# Reading a nanobody interface on an actinomycete glyoxalase

The target, a glyoxalase from Actinomycetes: MPAITSRDVAAAEALYCGILGLEVAMRDEDSGFRMLRSPSNPSAQLVINDDGAVALPPGLVIDVGEAGEVDRVHASVSGMGLPVVDALSTRDWGIRRFSFVDTQGVCVTVVAHESPAERSPEAN

The starting nanobody (VHH): QVQLQESGGGLVQAGGSLRLSCAASGRTSNLNMMGWYRQAPGKERELVATILRTLIAFYADSVRGRFTIARDNAKNTVYLQMNSLNPEDTAVYYCNALKAISGHYYVKWYWGQGTQVTVSS

Here is the predicted structure of the unmutated complex.
């Protein structure tokens, strides 16, 4: 997702909304983060952030072998106060996962496949 | 916006100690990590120590056992006690803070101006 850094995020928002016809999809005033989106092509998005906000590239992916271990690591990470940037969830294809930022600023994703015994046999 | 203000650097003989301080001001909510990096001439900036809001600390191997990081959340201030200094610790020390943007894959890095630490043999 393209991103720009601006010391005046309100001015940058006004500029790109004005010249590209984008609309504001989200603002986080505490962080100065804003997401703009094309109303005619919603996949066309632009992020504006202030003063050194940086998108975390895909970093380290760690398969911990079982879904229960993902939950235990999530509890440990959360208890330490490391920032969780992608909440613990199970994807449709049976992947248990979350992502956090480690002490080096690296995005770490912890994953495991759910075993057949761990998945509900009912899909309703 | 967050500003970081450092103090405590200087010249010290090998075996001596220094205490660095860094106060954060501005929009200081949710500073997930605070800490110290250093850069010696001709070298890349490297992590020295980092401390979480929970006061859990992490250290580079080269300083473990000699340096202690502490954090006062009420004052948004981080400290680095540097003991048993040797000439290889000579560097500019930068205060650093990291804020993760909740629910997104973005972080904000904040940096101080740096303070010189010189350890003479």
């Amino acid at each position: 997702m393209p991103a720009i850094t601006s010391r005046d995020v309100a001015a940058a928002e006004a500029l790109y909304c004005g010249i590209l016809g984008l609309e504001v999809a989200m603002r986080d005033e505490d962080s100065g983060f804003r997401m703009l989106r094309s109303p005619s092509n919603p996949s066309a998005q632009l992020v504006i952030n202030d003063d050194g906000a940086v998108a975390l590239p895909p970093g380290l992916v760690i398969d911990v072998g079982e879904a229960g271990e993902v939950d235990r690591v999530h509890a440990s990470v959360s208890g330490m106060g490391l920032p969780v940037v992608d909440a613990l969830s199970t994807r449709d294809w049976g992947i248990r996962r979350f992502s956090f930022v480690d002490t080096q600023g690296v995005c770490v994703t912890v994953v495991a496949h759910e075993s057949p015994a761990e998945r509900s046999p009912e899909a309703n | 916006q967050v500003q970081l203000q450092e103090s405590g650097g200087g010249l010290v003989q090998a075996g001596g100690s220094l205490r660095l301080s860094c106060a954060a001001s501005g929009r200081t909510s949710n500073l997930n990590m605070m800490g110290w990096y250093r850069q010696a001439p001709g070298k890349e900036r490297e992590l020295v120590a980092t401390i979480l809001r929970t006061l859990i600390a992490f250290y580079a191997d080269s300083v473990r056992g000699r340096f202690t990081i502490a954090r006062d959340n009420a004052k948004n201030t981080v400290y680095l006690q540097m003991n048993s200094l040797n000439p290889e610790d000579t560097a500019v020390y930068y205060c650093n803070a990291l804020k993760a943007i909740s629910g997104h894959y973005y972080v904000k890095w904040y940096w101080g101006q740096g303070t010189q630490v010189t350890v003479s043999s």

Numbering runs sequentially along each chain. Nothing here has been made or tested, so every structure and binding effect is a computed prediction.

The nanobody's CDR3 lies between the target's V54–L56 and V84–D86 segments and reaches a hydrophobic surface around target M26, F33 and V47. CDR2 covers target M80 and L82, while CDR1 touches target P83 and the loop at E29 and D30. Target D50 and D51 form an acidic edge. Each variant is compared with the parent sequence, the best design so far, and all replacements are in the binder.

## CDR3 and the acidic loops

The first variant combines N30K, N32M, Y105G and K108T, and is predicted to improve binding. Binder K30 forms a salt bridge with target D28, and M32 rests on target P83 as the asparagine did. G105 gives up the tyrosine's side-chain contacts but hydrogen bonds through its backbone to target L56 and now V85. T108 loses the lysine's salt bridge to target D50, while binder Q1 and K99 engage the acidic edge. No single replacement can take the credit, and all four pass into the parent sequence.

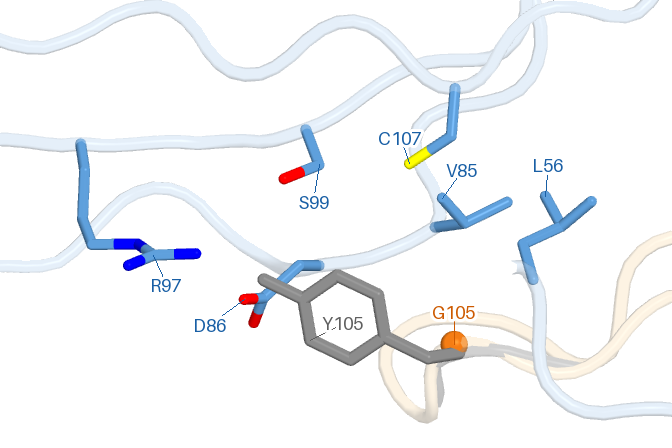
Y105G near target L56, V85, D86 and R97, with the old side chain gray, the new one orange and target residues blue. Each close-up shows one of several predicted models, with close polar atoms joined by dashes; the description keeps to bonds found in a majority of the models.

With I101M and T108N, predicted affinity is far lower. In the parent sequence, binder I101 contacts target F33 and T108 contacts target D51. Both new residues lack β-branching, which might loosen CDR3, but the variant has no reliable placement from which to judge.

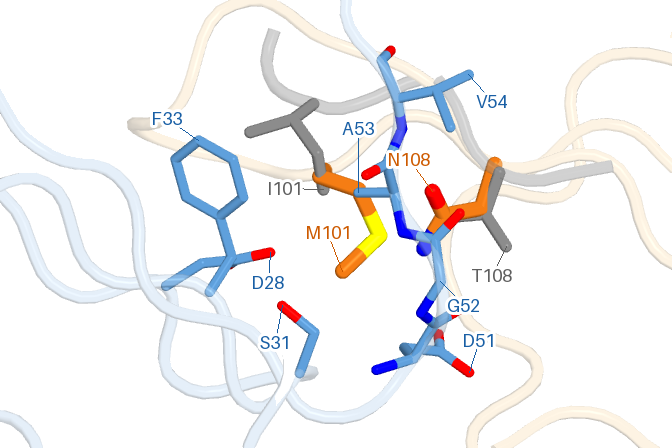
T108N and I101M laid onto the parent pose, near target F33, D51 and A53.

M33L, L52G and T108K together rank lower. Binder K108 makes salt bridges to target D50 and D51, but G52 loses the leucine's contacts with target M80 and L82, and L33 only grazes target P83. The pose shifts, and binder R27 loses its salt bridge to target D50. New charge pairs apparently do not cover these losses.

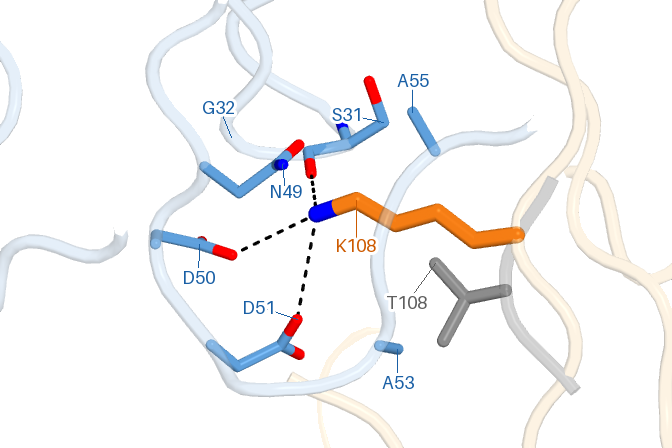
T108K beside target S31, D50, D51 and A53.

The pair H104Y and G105Y makes the modelled interaction stronger. Binder Y104 keeps the histidine's contacts with target M26, M35 and V85 and adds F33, plausibly because a larger ring suits this nonpolar surface. The restored Y105 lies against target V85 and C107 and hydrogen bonds to D86, R97 and S99. Either tyrosine could be responsible, and both are carried forward.

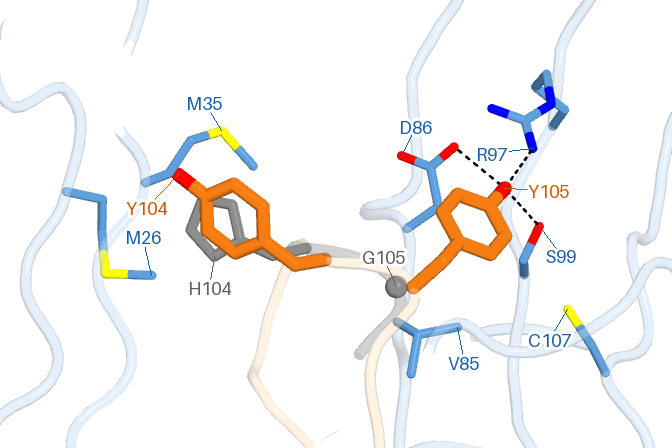
G105Y and H104Y among target M26, M35, V85, D86 and R97.

## The surfaces around target M80 and F33

Predicted affinity decreases sharply with L52P and Y106K, and no dependable complex emerges. The parent's Y106 sits among target M1, F33, V47 and V54, where a lysine would bring charge into nonpolar surroundings. Proline could also distort CDR2 where binder L52 meets target M80 and L82.

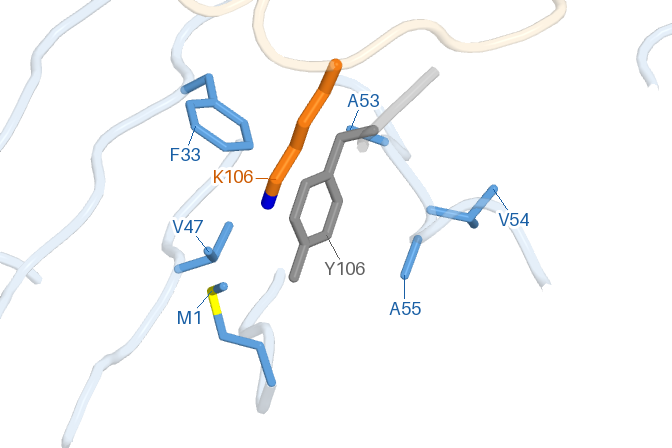
Y106K laid onto the parent pose, near target M1, F33, V47 and V54.

A variant carrying L52Y, T54I and S102N ranks far lower, with its position on the target uncertain. Tyrosine may be too bulky for the leucine's place on target M80 and L82. Isoleucine lacks the hydroxyl with which binder T54 can hydrogen bond to the backbone of target M80. Binder S102 only brushes target V84, so its contacts offer little explanation.

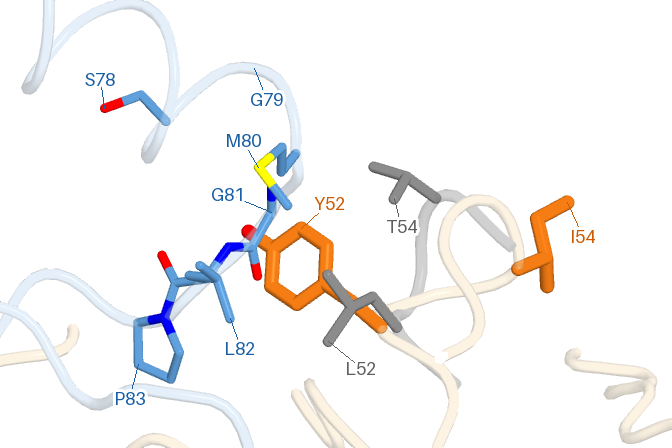
L52Y and T54I laid onto the parent pose, beside target M80, G81 and L82.

## The acidic edge and the middle of CDR3

R27T with Y105N leaves predicted affinity about the same. Binder T27 loses the salt bridges to target D50 and D51. N105 drops the tyrosine's network around target D86, but keeps the backbone bond to target L56 and adds side-chain contact there. Small gains elsewhere, such as binder I101 against target D28, may compensate. The parent sequence stays, though neither original side chain looks indispensable.

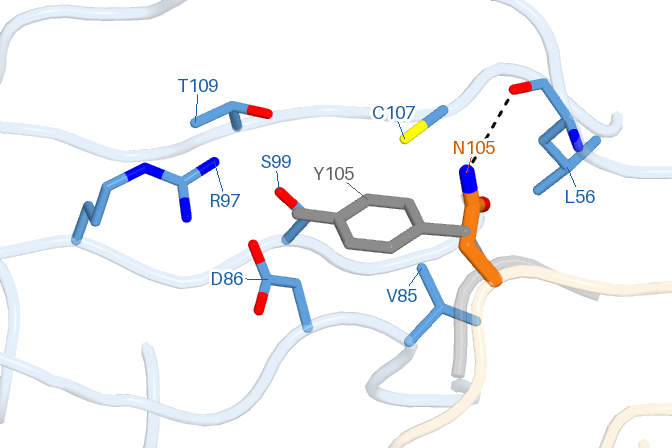
Y105N near target L56, V85, D86, R97 and S99.

R27N, S102G and Y110E are predicted to impair binding severely, and the model cannot settle on a pose. Binder Y110 hydrogen bonds to target D51 in the parent, so a glutamate there would face a like charge just as R27's positive charge disappears. Since an uncharged residue at 27 was tolerated in the previous variant, repulsion or added flexibility from G102 seems a likelier cause.

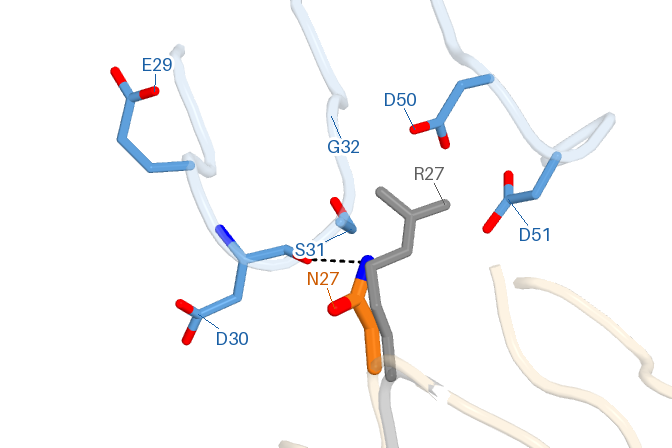
R27N near target D30, S31, D50 and D51.

For G103D, Y105G and Y106D, the modelled interaction is much weaker and has no trustworthy geometry. Glycine at binder 105 has already appeared in a parent sequence, which points toward the aspartates. One replaces the ring lying on target F33 and V47, and the other adds charge beside target V84 and V85. Both could be costly to shield from water.

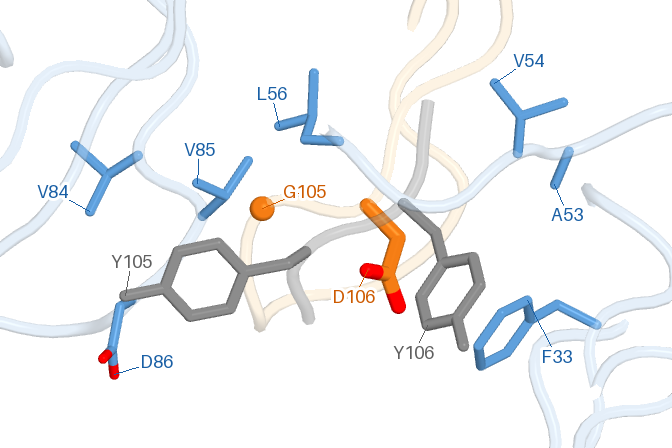
Y105G and Y106D laid onto the parent pose, near target F33, V54, L56 and V85.

Combining L52G with Y104D gives far lower predicted affinity and no convincing docking. Glycine removes the side chain covering target M80 and L82, while aspartate puts a short, charged group where a ring met target M26, F33 and M35. Two hydrophobic contacts are probably lost at once.

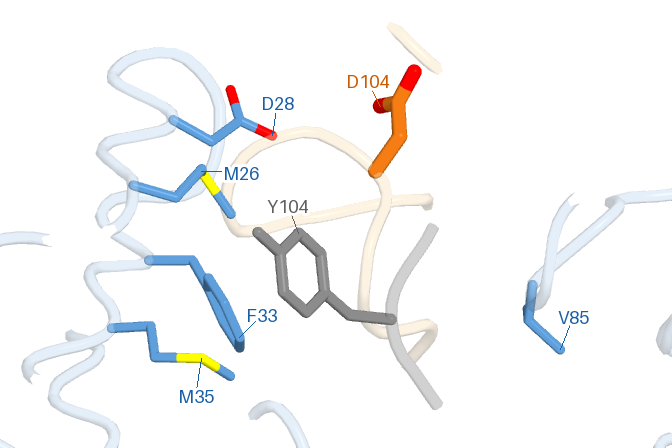
Y104D laid onto the parent pose, near target M26, D28, F33 and M35.

## The ring positions of CDR3

With M32N, G103Y and Y106F, predicted affinity increases. Binder Y103 lies against target V84 and A87 and forms a backbone hydrogen bond with V84, where glycine made only faint contact. F106 loses a hydrogen bond to the backbone of target M1 but keeps the hydrophobic contacts and adds target A3. N32 still rests on target P83. Fuller nonpolar contact is a plausible explanation, though the replacements are not separated. This variant becomes the parent sequence.

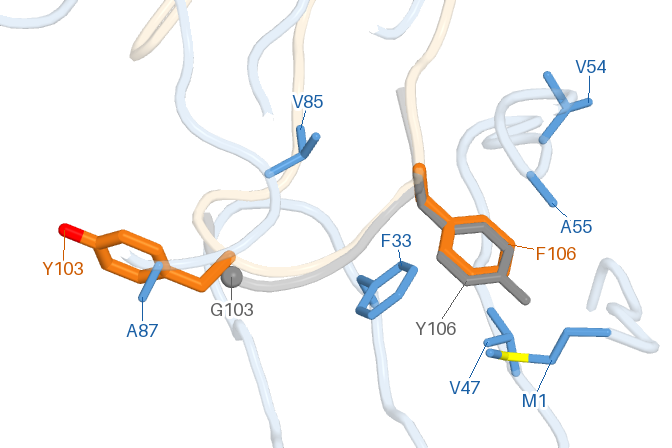
Y106F and G103Y with target M1, F33, V47, V85 and A87.

T54G, Y103G, Y104H and F106Y make the modelled interaction far weaker. Binder G54 no longer holds target M80, and G103 loses the backbone bond to target V84. H104 misses target F33, and Y106 no longer reaches target M1, A3 or A53. Three of these replacements restore starting residues, and contact thins at all four positions.

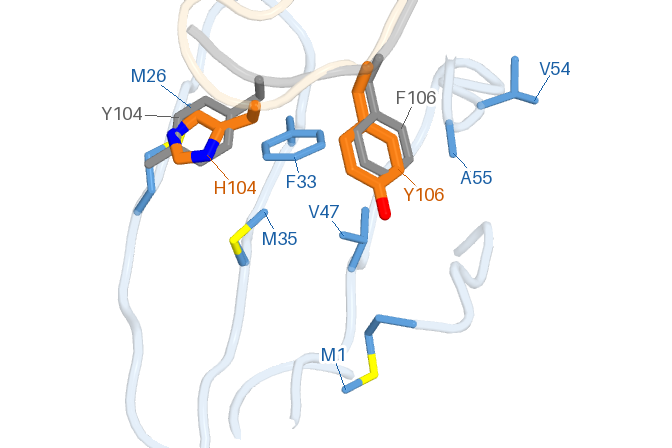
F106Y and Y104H near target M1, M26, F33, M35 and V47.

The set Y103T, Y104W, W109N and Y110R ranks far lower, without a well-defined complex. It removes the rings that touch target V84, G105 and D51, and enlarges the one against target M26 and M35. Tryptophan might not fit there, but the other losses could equally explain the result.

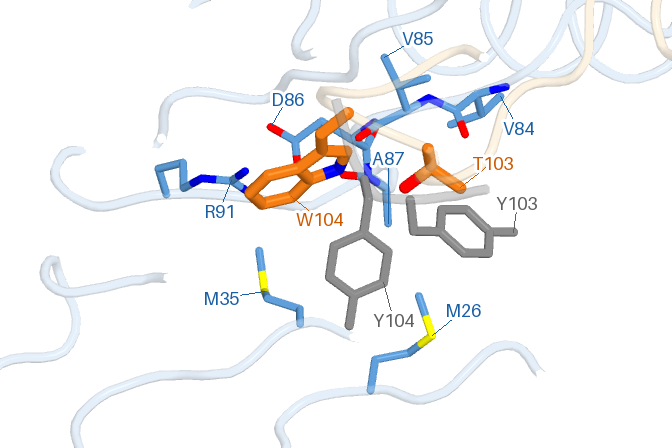
Y104W and Y103T laid onto the parent pose, near target M26, M35, V84 and A87.

Predicted affinity is lower for R27I, F106I and T108Y. Binder I106 touches only target A53 and A55, falling short of F33 and V47, so hydrophobicity without reach seems insufficient. Y108 hydrogen bonds to target D50, and binder T28 gains bonds to target E29 and D30. However, the salt bridges from binder R27 and K99 to the acidic edge are gone.

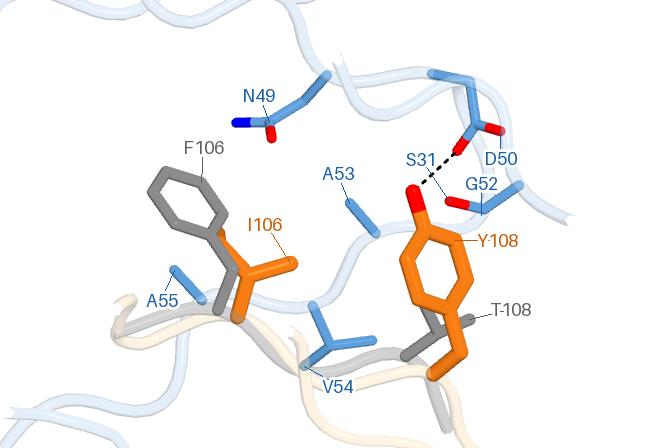
F106I and T108Y beside target S31, D50, A53 and A55.

N32A, Y105F and F106N are predicted to impair binding greatly, leaving the pose unresolved. Alanine shortens the side chain on target P83, and phenylalanine lacks the hydroxyl that can bond near target D86. Because binder 105 has accepted bigger changes, the small, polar N106 facing target F33 and V47 is the stronger suspect.

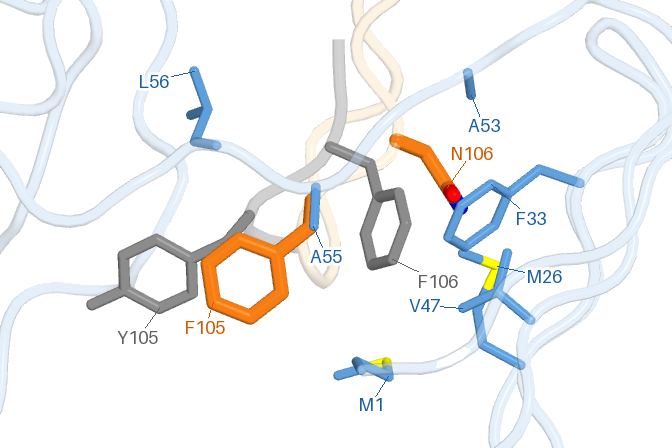
Y105F and F106N laid onto the parent pose, near target F33, V47, A55 and L56.

## The rim of the site

S29A, L52R, Y103Q and T108S lower predicted affinity drastically, and no credible placement is found. Arginine brings charge to target M80 and L82, and glutamine replaces the ring on target V84 and A87. These seem more disruptive than trimming binder S29 near target D30 or T108 near target D51, although the effects cannot be separated.

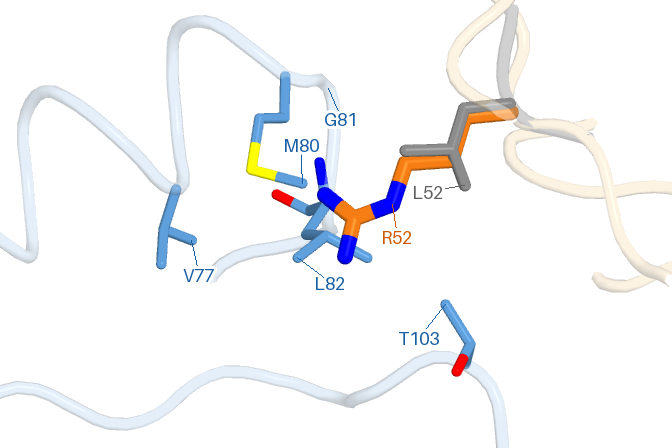
L52R laid onto the parent pose, near target M80, L82 and T103.

With R27L, T108S and Y110R, the design ranks far lower and its binding mode is uncertain. Leucine cannot form R27's salt bridges to target D50 and D51, and serine removes a methyl group next to target D51. An arginine at binder 110 might be expected to suit that aspartate, so charge alone does not explain the result. Losing the tyrosine's ring may matter.

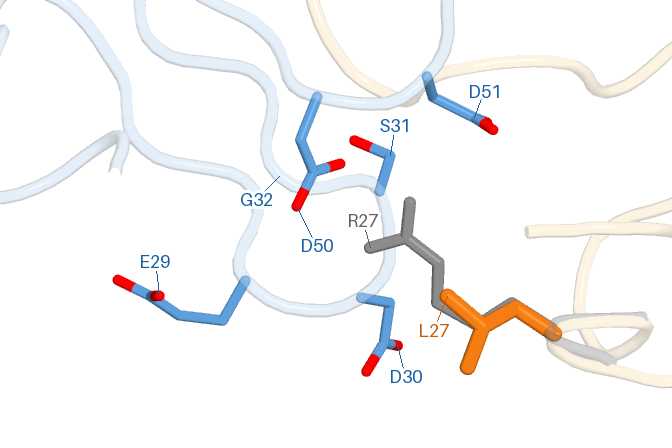
R27L laid onto the parent pose, near target D30, S31, D50 and D51.

## What the target asks of a binder

The best design overall is the parent sequence established by M32N, G103Y and Y106F: QVQLQESGGGLVQAGGSLRLSCAASGRTSKLNMMGWYRQAPGKERELVATILRTLIAFYADSVRGRFTIARDNAKNTVYLQMNSLNPEDTAVYYCNALKAISYYYFVTWYWGQGTQVTVSS

It differs from the start by N30K, G103Y, H104Y, Y106F and K108T. Its predicted affinity is far higher, although the modelled interface is only moderately confident.

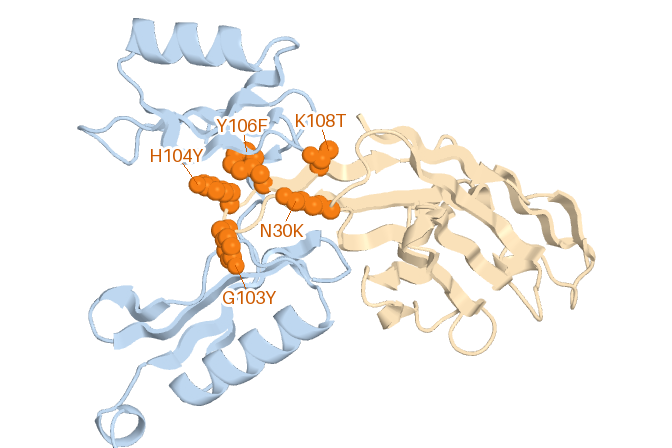
The whole final complex, with the target pale blue, the binder pale orange and side chains that differ from the start as orange spheres.

The predictions favor a CDR3 that pairs its backbone with target V54, L56, V84 and V85 and fills the adjoining surfaces with rings. In the binder, that means tyrosine at 103 against target V84 and A87, tyrosine at 104 against target M26, F33 and M35, and phenylalanine at 106 reaching target F33 and V47. Tyrosine also suits binder 105, but that position is more forgiving.

In CDR2, they favor keeping binder L52 and T54 on target M80. At the acidic edge, the best design uses binder R27 and K99 for salt bridges, with a compact T108 and an aromatic Y110, though R27 appears replaceable in some settings.

The changes to avoid are charged or small polar side chains at binder 104 and 106, and loss of L52 or Y110. Extra salt bridges do not guarantee a better prediction. Because every variant changes several residues, these preferences are inferences from combinations.